Mutating a helical minibinder against an acyl-CoA thioester hydrolase

The target was an acyl-CoA thioester hydrolase from Paracoccaceae. Its binding site ran from a mixed polar and nonpolar surface of helices and loops onto neighboring strands. The binder was an 89-residue minibinder with four helices. All structures here were computed, so every effect on binding is a prediction rather than a measurement.

Target sequence: MTDRADAAPQGASGQAPGAGAPVFEAAPIRGPELVVPPEWIDYNGHMNVAYYTMAFDKGADHIFDEVLGIGEAYARDHRMGPYVVQQTLHYVGELLEGERFFIEMRLLDHDEKKLHLYMEMKRASDGSLRATTEQLVVNVDLERRRSTPYPDWALARIRALAEAQAGLPRPERAGASVGIRRKG

Starting binder: GISEYIKALFKFAVGDDDKELEKKLKEFVKLEEKIIKAFKKWKKNGKNEEDRKEFQKYRNEQNEIFMQLPPNLQWVFVKVLKEMEKELS

Folding the sequences together gives this model.
Amino acid sequence: MTDRADAAPQGASGQAPGAGAPVFEAAPIRGPELVVPPEWIDYNGHMNVAYYTMAFDKGADHIFDEVLGIGEAYARDHRMGPYVVQQTLHYVGELLEGERFFIEMRLLDHDEKKLHLYMEMKRASDGSLRATTEQLVVNVDLERRRSTPYPDWALARIRALAEAQAGLPRPERAGASVGIRRKG
Amino acid sequence: GISEYIKALFKFAVGDDDKELEKKLKEFVKLEEKIIKAFKKWKKNGKNEEDRKEFQKYRNEQNEIFMQLPPNLQWVFVKVLKEMEKELS
Repeated sequence: MTDRADAAPQGASGQAPGAGAPVFEAAPIRGPELVVPPEWIDYNGHMNVAYYTMAFDKGADHIFDEVLGIGEAYARDHRMGPYVVQQTLHYVGELLEGERFFIEMRLLDHDEKKLHLYMEMKRASDGSLRATTEQLVVNVDLERRRSTPYPDWALARIRALAEAQAGLPRPERAGASVGIRRKG
Repeated sequence: GISEYIKALFKFAVGDDDKELEKKLKEFVKLEEKIIKAFKKWKKNGKNEEDRKEFQKYRNEQNEIFMQLPPNLQWVFVKVLKEMEKELS
């Protein structure tokens, strides 16, 4: 049973620049538990397409803001921010109103300006996979409206995460193409 | 309330001269305002089915706009949606 009284995140902190590089675990980064609220549900009783994107984005907030330090505070303080230039979504199973879920994030690749992320949405009650997304995220200079390299402190965190996760098996659904699955 | 960060993302994605996308964003925002208002009414009035159908109607209209957007703009519109819900709740 996880000790919830500490409430402290596992792994790296998203603290101010100048801190030493964080130590990451060899595991996906897990976001907080969230609940599917009524406003995400369409008239058919299913999550609206926009809200799968919303759920992944909300689930990743802690990771970007607190763990990597390249989220909303970064945009305010450094005038740079994450911009998703490519995204794919795969729907595996449904999530219903009132169910709890969490996001797990993998960093599959990176360079000085870009992150290749793979995320899974899992139902909290049983850990079952509900959806996946892959995203190509670019660091944008918000003043110049151009892609720009991460600051050295951010790139150090990104590299540390990449190194920690390097030994994990490639996610089975990463790079999955759309297509008709034929029996044969 | 749309933050300066989100305004910058929109300009990065669209540039300065796409009046049709600006119109879609305005319509999207107006629908979100209606949804928030209708959702609050639903909660206040005991979560009845008639009030629930009202915010679902606006959500369906908003989804029609969303589905017409290219994928990178869909993400930007989700950021707008998320910010408005935070600022208005």

Each design was built on, and compared with, the current lead, initially the starting binder. Mutations always refer to the binder.

1. W75I+V78N was predicted to bind far worse. In helix 4, I75 kept tryptophan's contact with target V84 but lost Y83, while N78 kept valine's contact with target M54 but lost T53. Neighboring binder residues also lost packing. Placing a polar amide against the target's methionine may have been costly, although the two mutations were not separated.

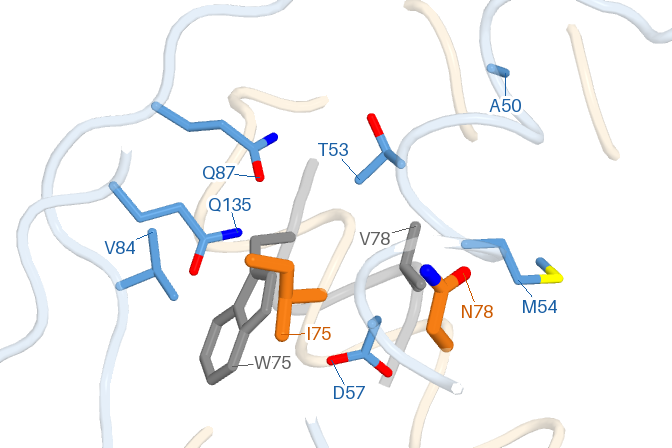
W75I+V78N near target T53, M54 and V84, with old side chains in gray, new ones in orange and target residues in blue. Dashes in these pictures mark polar contacts in a single prediction; a bond that most other predictions lack is treated as absent in the text.

2. R59Y+K79N was strongly disfavored by the calculation. In helix 3, R59 had hydrogen-bonded to target Y51 and the E39 backbone; tyrosine instead lay against target D42 and Y51 and bonded to N48. In helix 4, K79 had formed a salt bridge with target D57, which the shorter, neutral asparagine scarcely reached. Either loss of polar pairing could have mattered.

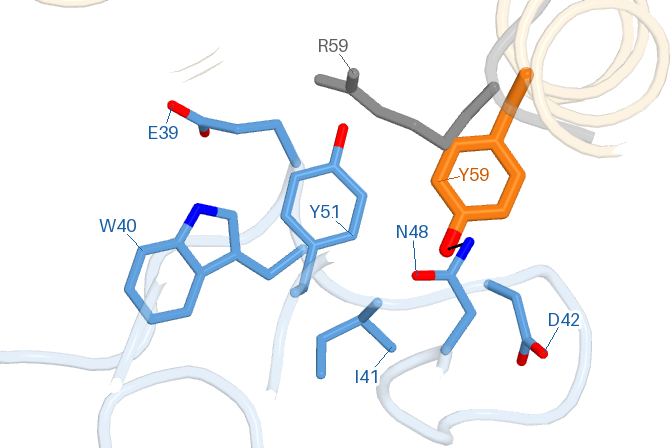
R59Y beside target E39, D42, N48 and Y51.

3. R59Y+N63D+F66V, all in helix 3, was predicted to bind worse. Y59 packed broadly against target W40, I41, D42, N48 and Y51, trading arginine's hydrogen bonds for a bond to the W40 backbone. Binder D63 added a hydrogen bond to target N48, and V66 still touched target A50. The added contacts apparently did not repay the losses, which included some of helix 1's hold on target P82 and Y83.

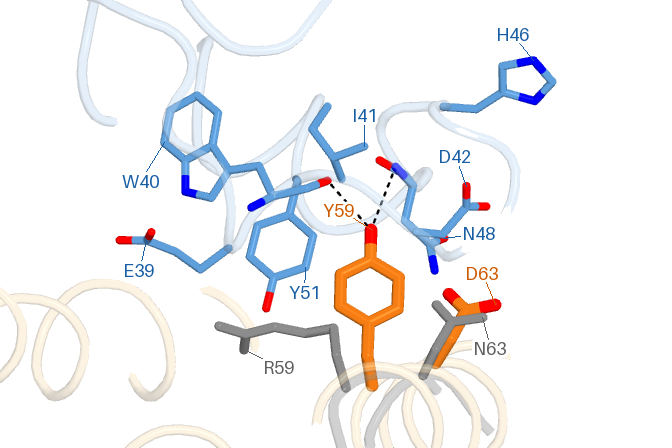
R59Y+N63D among target W40, I41, D42, N48 and Y51.

4. Y5I+A8E+F66Y left predicted binding about the same, and was not kept. In helix 1, I5 retained target A75 and L142 but gave up tyrosine's contacts with G81 and P82, including a backbone hydrogen bond. Binder E8 gained a salt bridge to target R79, and Y66 reached target V49 as well as A50. The gains and losses may have canceled.

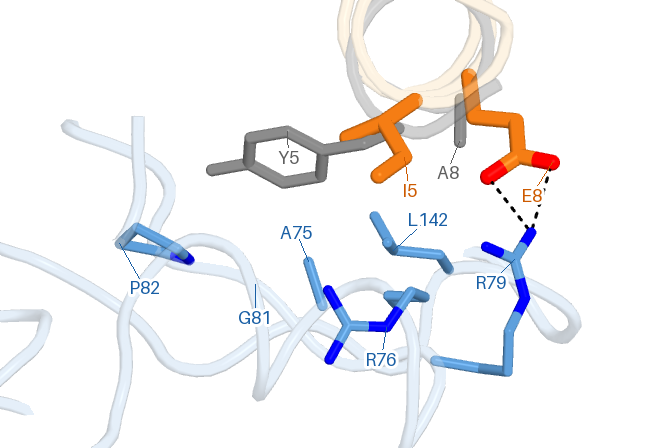
Y5I+A8E near target A75, R79, P82 and L142.

5. F39I+R59Q was predicted to bind better and became the current lead. In helix 2, I39 rested on target E39 as phenylalanine had. Q59 preserved the hydrogen bonds to target Y51 and the E39 backbone. Nearby, binder K43 gained a salt bridge to target E39, binder R52 bonded to the target's P38 backbone, and binder E85 no longer sat close to the like-charged E39. The smaller side chains plausibly let this region settle more comfortably.

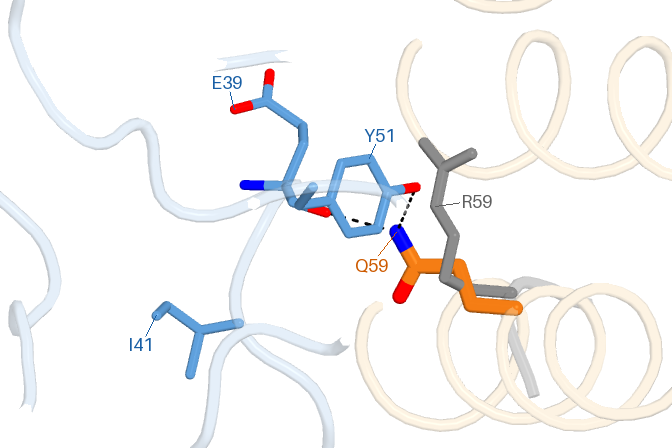
R59Q with target E39, I41 and Y51.

6. The calculation favored K43R+N63L+P71T, and all were carried forward. R43 maintained the salt bridge to target E39, L63 replaced asparagine against target N48, and T71 in helix 4 grazed target Q86 and Q87, little more than proline had done. Packing appeared elsewhere, between binder W42 and target E39, binder Q59 and target Y51, and binder E85 and target M54. The benefit may therefore have been indirect, and no single mutation could be credited.

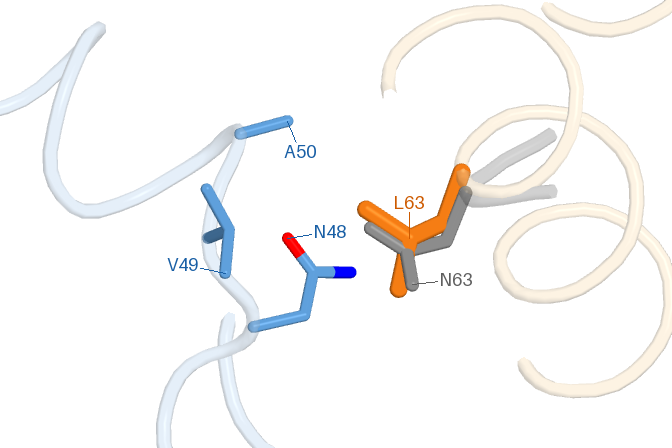
N63L beside target N48, V49 and A50.

7. F12I+K82M was predicted to be harmless but no improvement, so the current lead stayed. In helix 1, I12 kept phenylalanine's contacts with target Y83, V140 and R145, losing R146. In helix 4, M82 lay along target M54, D57 and K58 as lysine had, without the salt bridges to D57 and D61. This suggested that a long side chain could serve there without a charge.

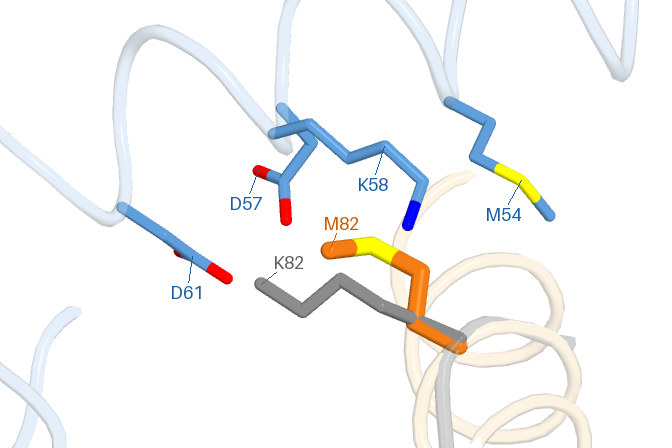
K82M against target M54, D57, K58 and D61.

8. With F12I+D16E, predicted binding was essentially unchanged, and the pair was set aside. I12 again lost target R146. In the loop after helix 1, D16 had formed a salt bridge with target R145, whereas the longer glutamate found no lasting partner. That bridge seemed dispensable, as solvent-exposed ion pairs often are, though new backbone hydrogen bonds to target P82 and Q87 may have compensated.

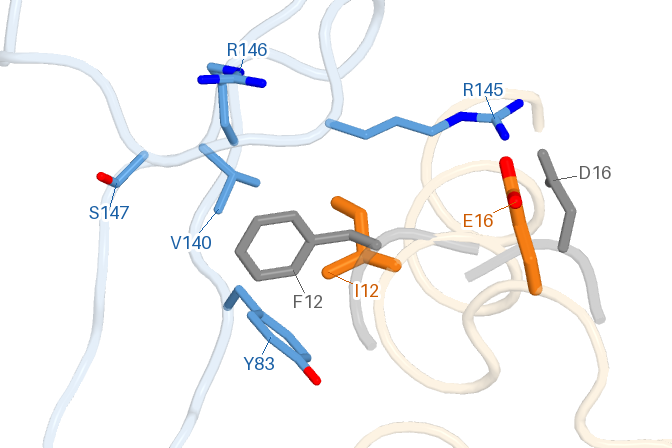
F12I+D16E near target Y83, V140, R145 and R146.

9. D16E+F66M was neither favored nor disfavored by the calculation, and was not retained. E16 again let go of target R145, while M66 touched target A50 but not V49, both of which phenylalanine had covered. A flexible hydrophobic side chain appeared adequate on this small nonpolar patch.

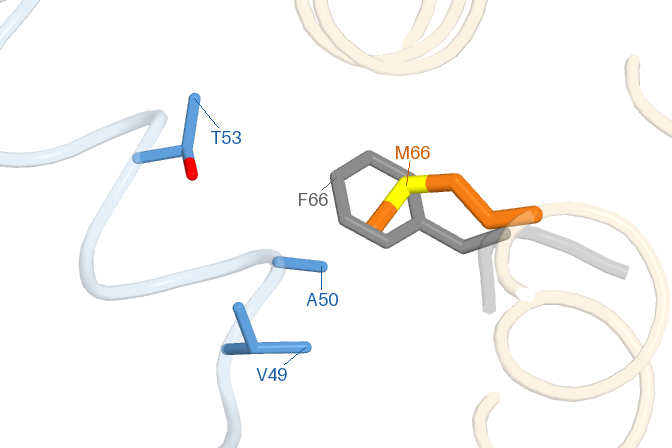
F66M beside target V49, A50 and T53.

10. R52D+L63F+K79D was predicted to be very harmful. The binder could not be placed reliably, so there were no new contacts to interpret. In the current lead, binder R52 and K79 paired with target E97 and D57, respectively, and L63 rested on target N48. Putting aspartates opposite those acids probably turned attraction into repulsion, although the bulkier F63 could also have contributed.

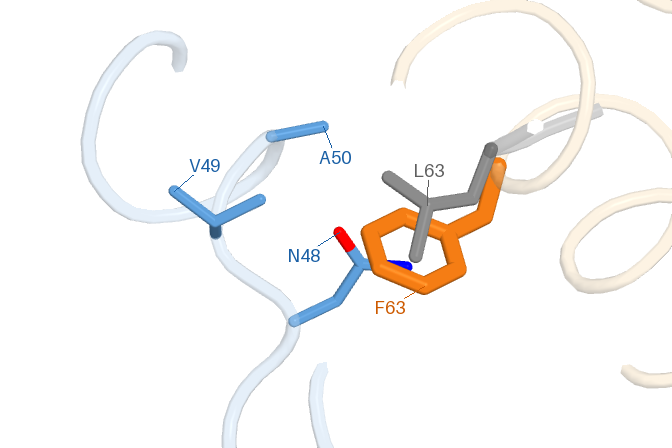
L63F with target N48, V49 and A50.

11. A13L+Q59R was predicted to bind worse. In helix 1, L13 touched target Y83 just as alanine had. The restored R59 held target Y51 but lacked glutamine's hydrogen bond to the E39 backbone. Binder W42 and F55 also came away from target E39, and binder R52 from the target's P38 backbone. This fitted the idea that glutamine suited the site better, without excluding a cost from L13.

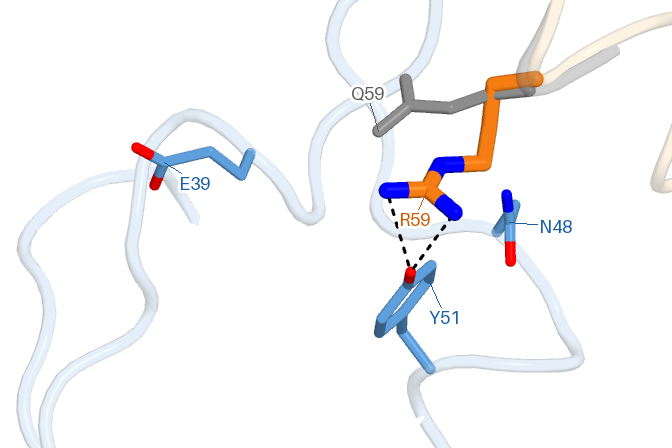
Q59R near target E39, N48 and Y51.

12. The calculation strongly disfavored R52L+Q62S+M67F, all in helix 3. L52 lost arginine's salt bridge to target E97 and its hydrogen bond to the P38 backbone, neither of which a leucine side chain can make. S62 gave up only a marginal contact with target Y51, and F67 replaced methionine on target V49. Binder Q56 also lost its bond to the target's I41 backbone. Removing R52 seemed the likeliest cause, though it was not tested alone.

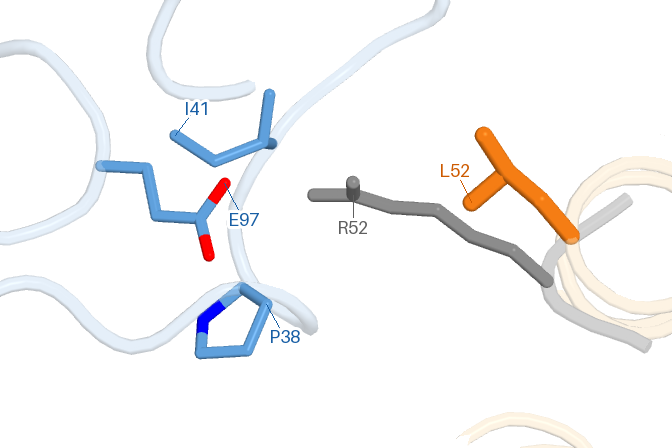
R52L with target P38, I41 and E97.

13. L9I+M67F was predicted to bind about as well as the current lead, which stayed in place. In helix 1, I9 reached target Y83 and V140 in addition to leucine's partner, L142, while some packing was lost in helices 3 and 4. F67 again sat on target V49. Its apparent tolerance here pointed further toward the other mutations in design 12.

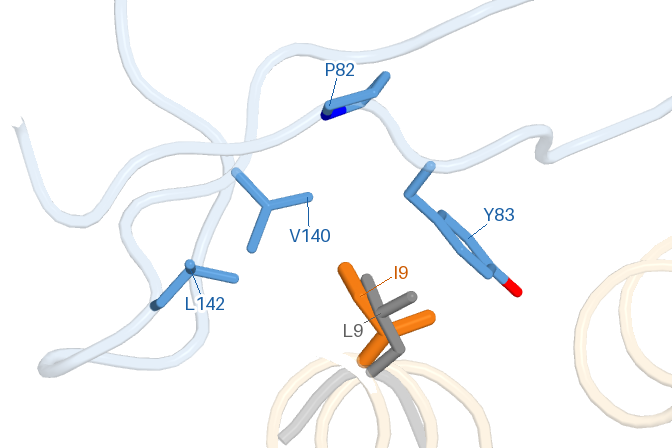
L9I among target Y83, V140 and L142.

14. I39F+T71P, which restored two starting residues, was predicted to be harmful. F39 still touched target E39, but binder W42 and R43 lost their contacts with that glutamate, and binder R52 lost the target's P38 backbone. P71 gave up threonine's faint contacts with target Q86 and Q87. The changes around target E39 largely reversed those of design 5, suggesting that the ring hindered its neighbors, though proline may have shared the blame.

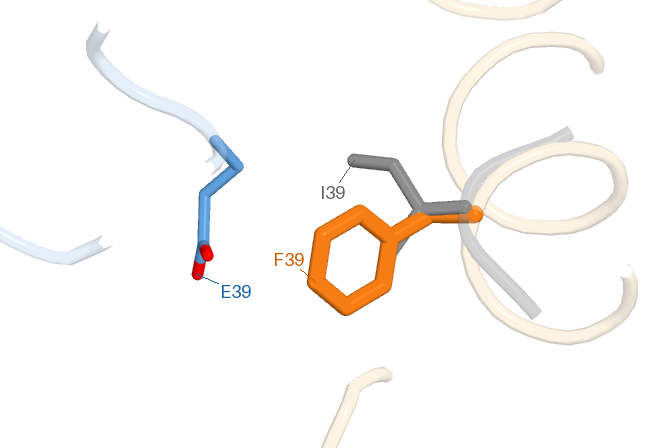
I39F beside target E39.

15. W75A+K82M was predicted to bind better and became the current lead. Tryptophan had touched target T53, D57, V84, Q87 and Q135 and hydrogen-bonded to D57; alanine kept only V84. M82 gave up lysine's salt bridges but packed along target M54, D57, K58 and D61. Meanwhile, binder K79 gained a salt bridge to target D61, and binder T71 bonded to the target's Q87 backbone. Removing the large ring may have let helix 4 seat better. K82M had brought no gain in design 7, which hinted at W75A or the combination as the source.

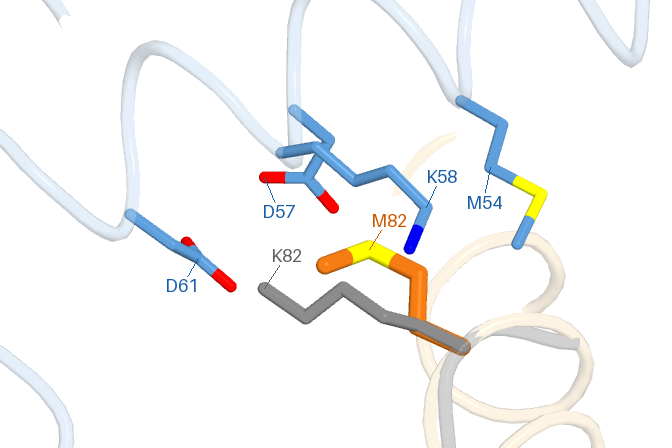
K82M alongside target M54, D57, K58 and D61.

16. Q56F+F66L, in helix 3, was predicted to bind far worse. F56 lay against target D42 and Y43 but could not reproduce glutamine's hydrogen bond to the I41 backbone. L66 kept only target A50, where phenylalanine had also covered V49 and T53. Farther away, binder T71 lost its hydrogen bonds to target Q87. Both the missing polar bonds and the reduced packing were plausible causes.

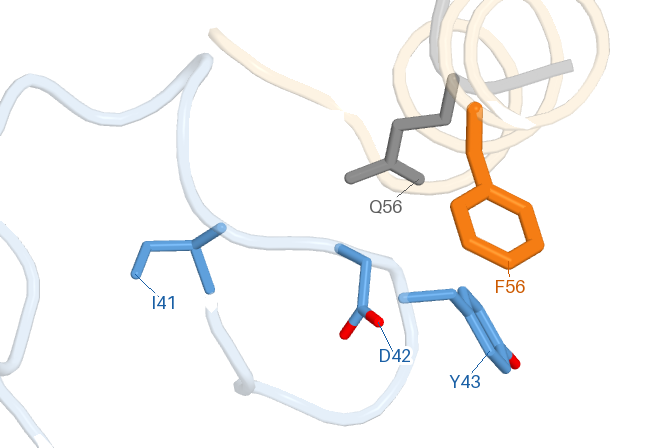
Q56F near target I41, D42 and Y43.

17. Y5I+Q56W+T71Q was disfavored by the calculation. I5 retained target A75 and L142, and W56 kept a hydrogen bond to the target's I41 backbone while adding contacts with D42 and Y43. Q71 still bonded to the target's Q87 backbone, but the bond from its own backbone was gone. Binder F66 and M82 lost target T53 and D61, respectively. These modest shifts did not clearly explain the result.

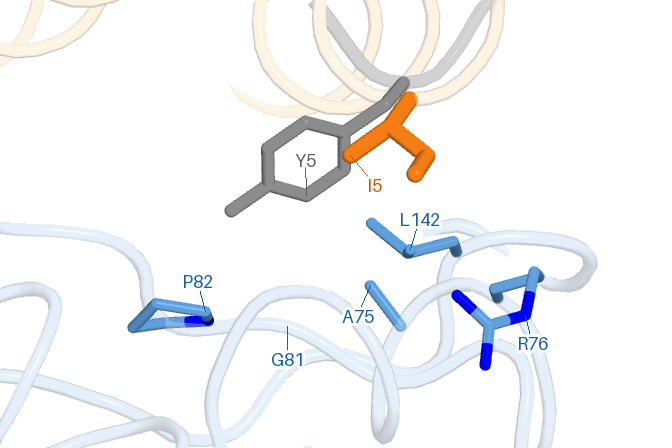
Y5I with target A75, P82 and L142.

The best design overall was design 15, which carried F39I+K43R+R59Q+N63L+P71T+W75A+K82M. It was predicted to bind far better than the starting binder, and its interface was modeled with confidence.

Final binder: GISEYIKALFKFAVGDDDKELEKKLKEFVKLEEKIIKAIKKWRKNGKNEEDRKEFQKYQNEQLEIFMQLPTNLQAVFVKVLMEMEKELS

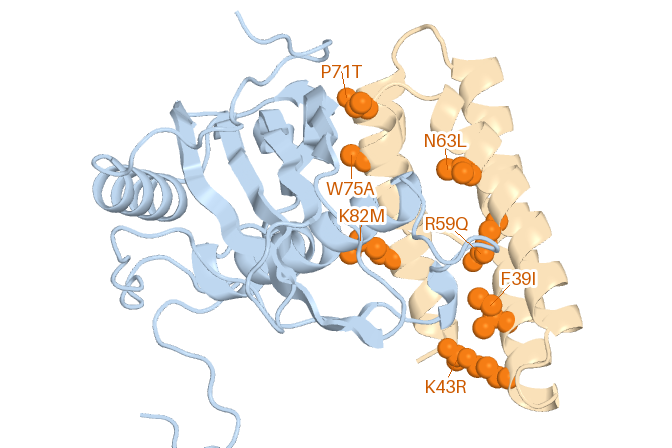
The whole final complex, with the target in pale blue, the binder in pale orange and side chains that differ from the start as orange spheres.

Around target P38, E39, I41 and Y51, the predictions favored a close-fitting polar network. On the binder, that meant R52 to reach target E97 and the P38 backbone, glutamines at 56 and 59 to bond to the target backbone, and a positive residue at 43 facing target E39, with a compact hydrophobic residue at 39. Along target N48 to D61, they favored nonpolar packing from binder L63, F66, V78 and M82, with K79 paired to target D57 and D61. Over the strands, hydrophobic binder residues at 5, 9 and 12 covered target Y83, V140 and L142, while the preferred helix 4 offered threonine at 71 to target Q87 and a small residue at 75 to target V84.

Binder positions 9, 12, 16 and 67 appeared tolerant of similar side chains. The predictions went against designs with acids at binder 52 or 79, or without the positive charge at either, and against those with aromatics at 56 or 59, phenylalanine at 39 or asparagine at 78. Because mutations always came in groups, each of these preferences remained an inference.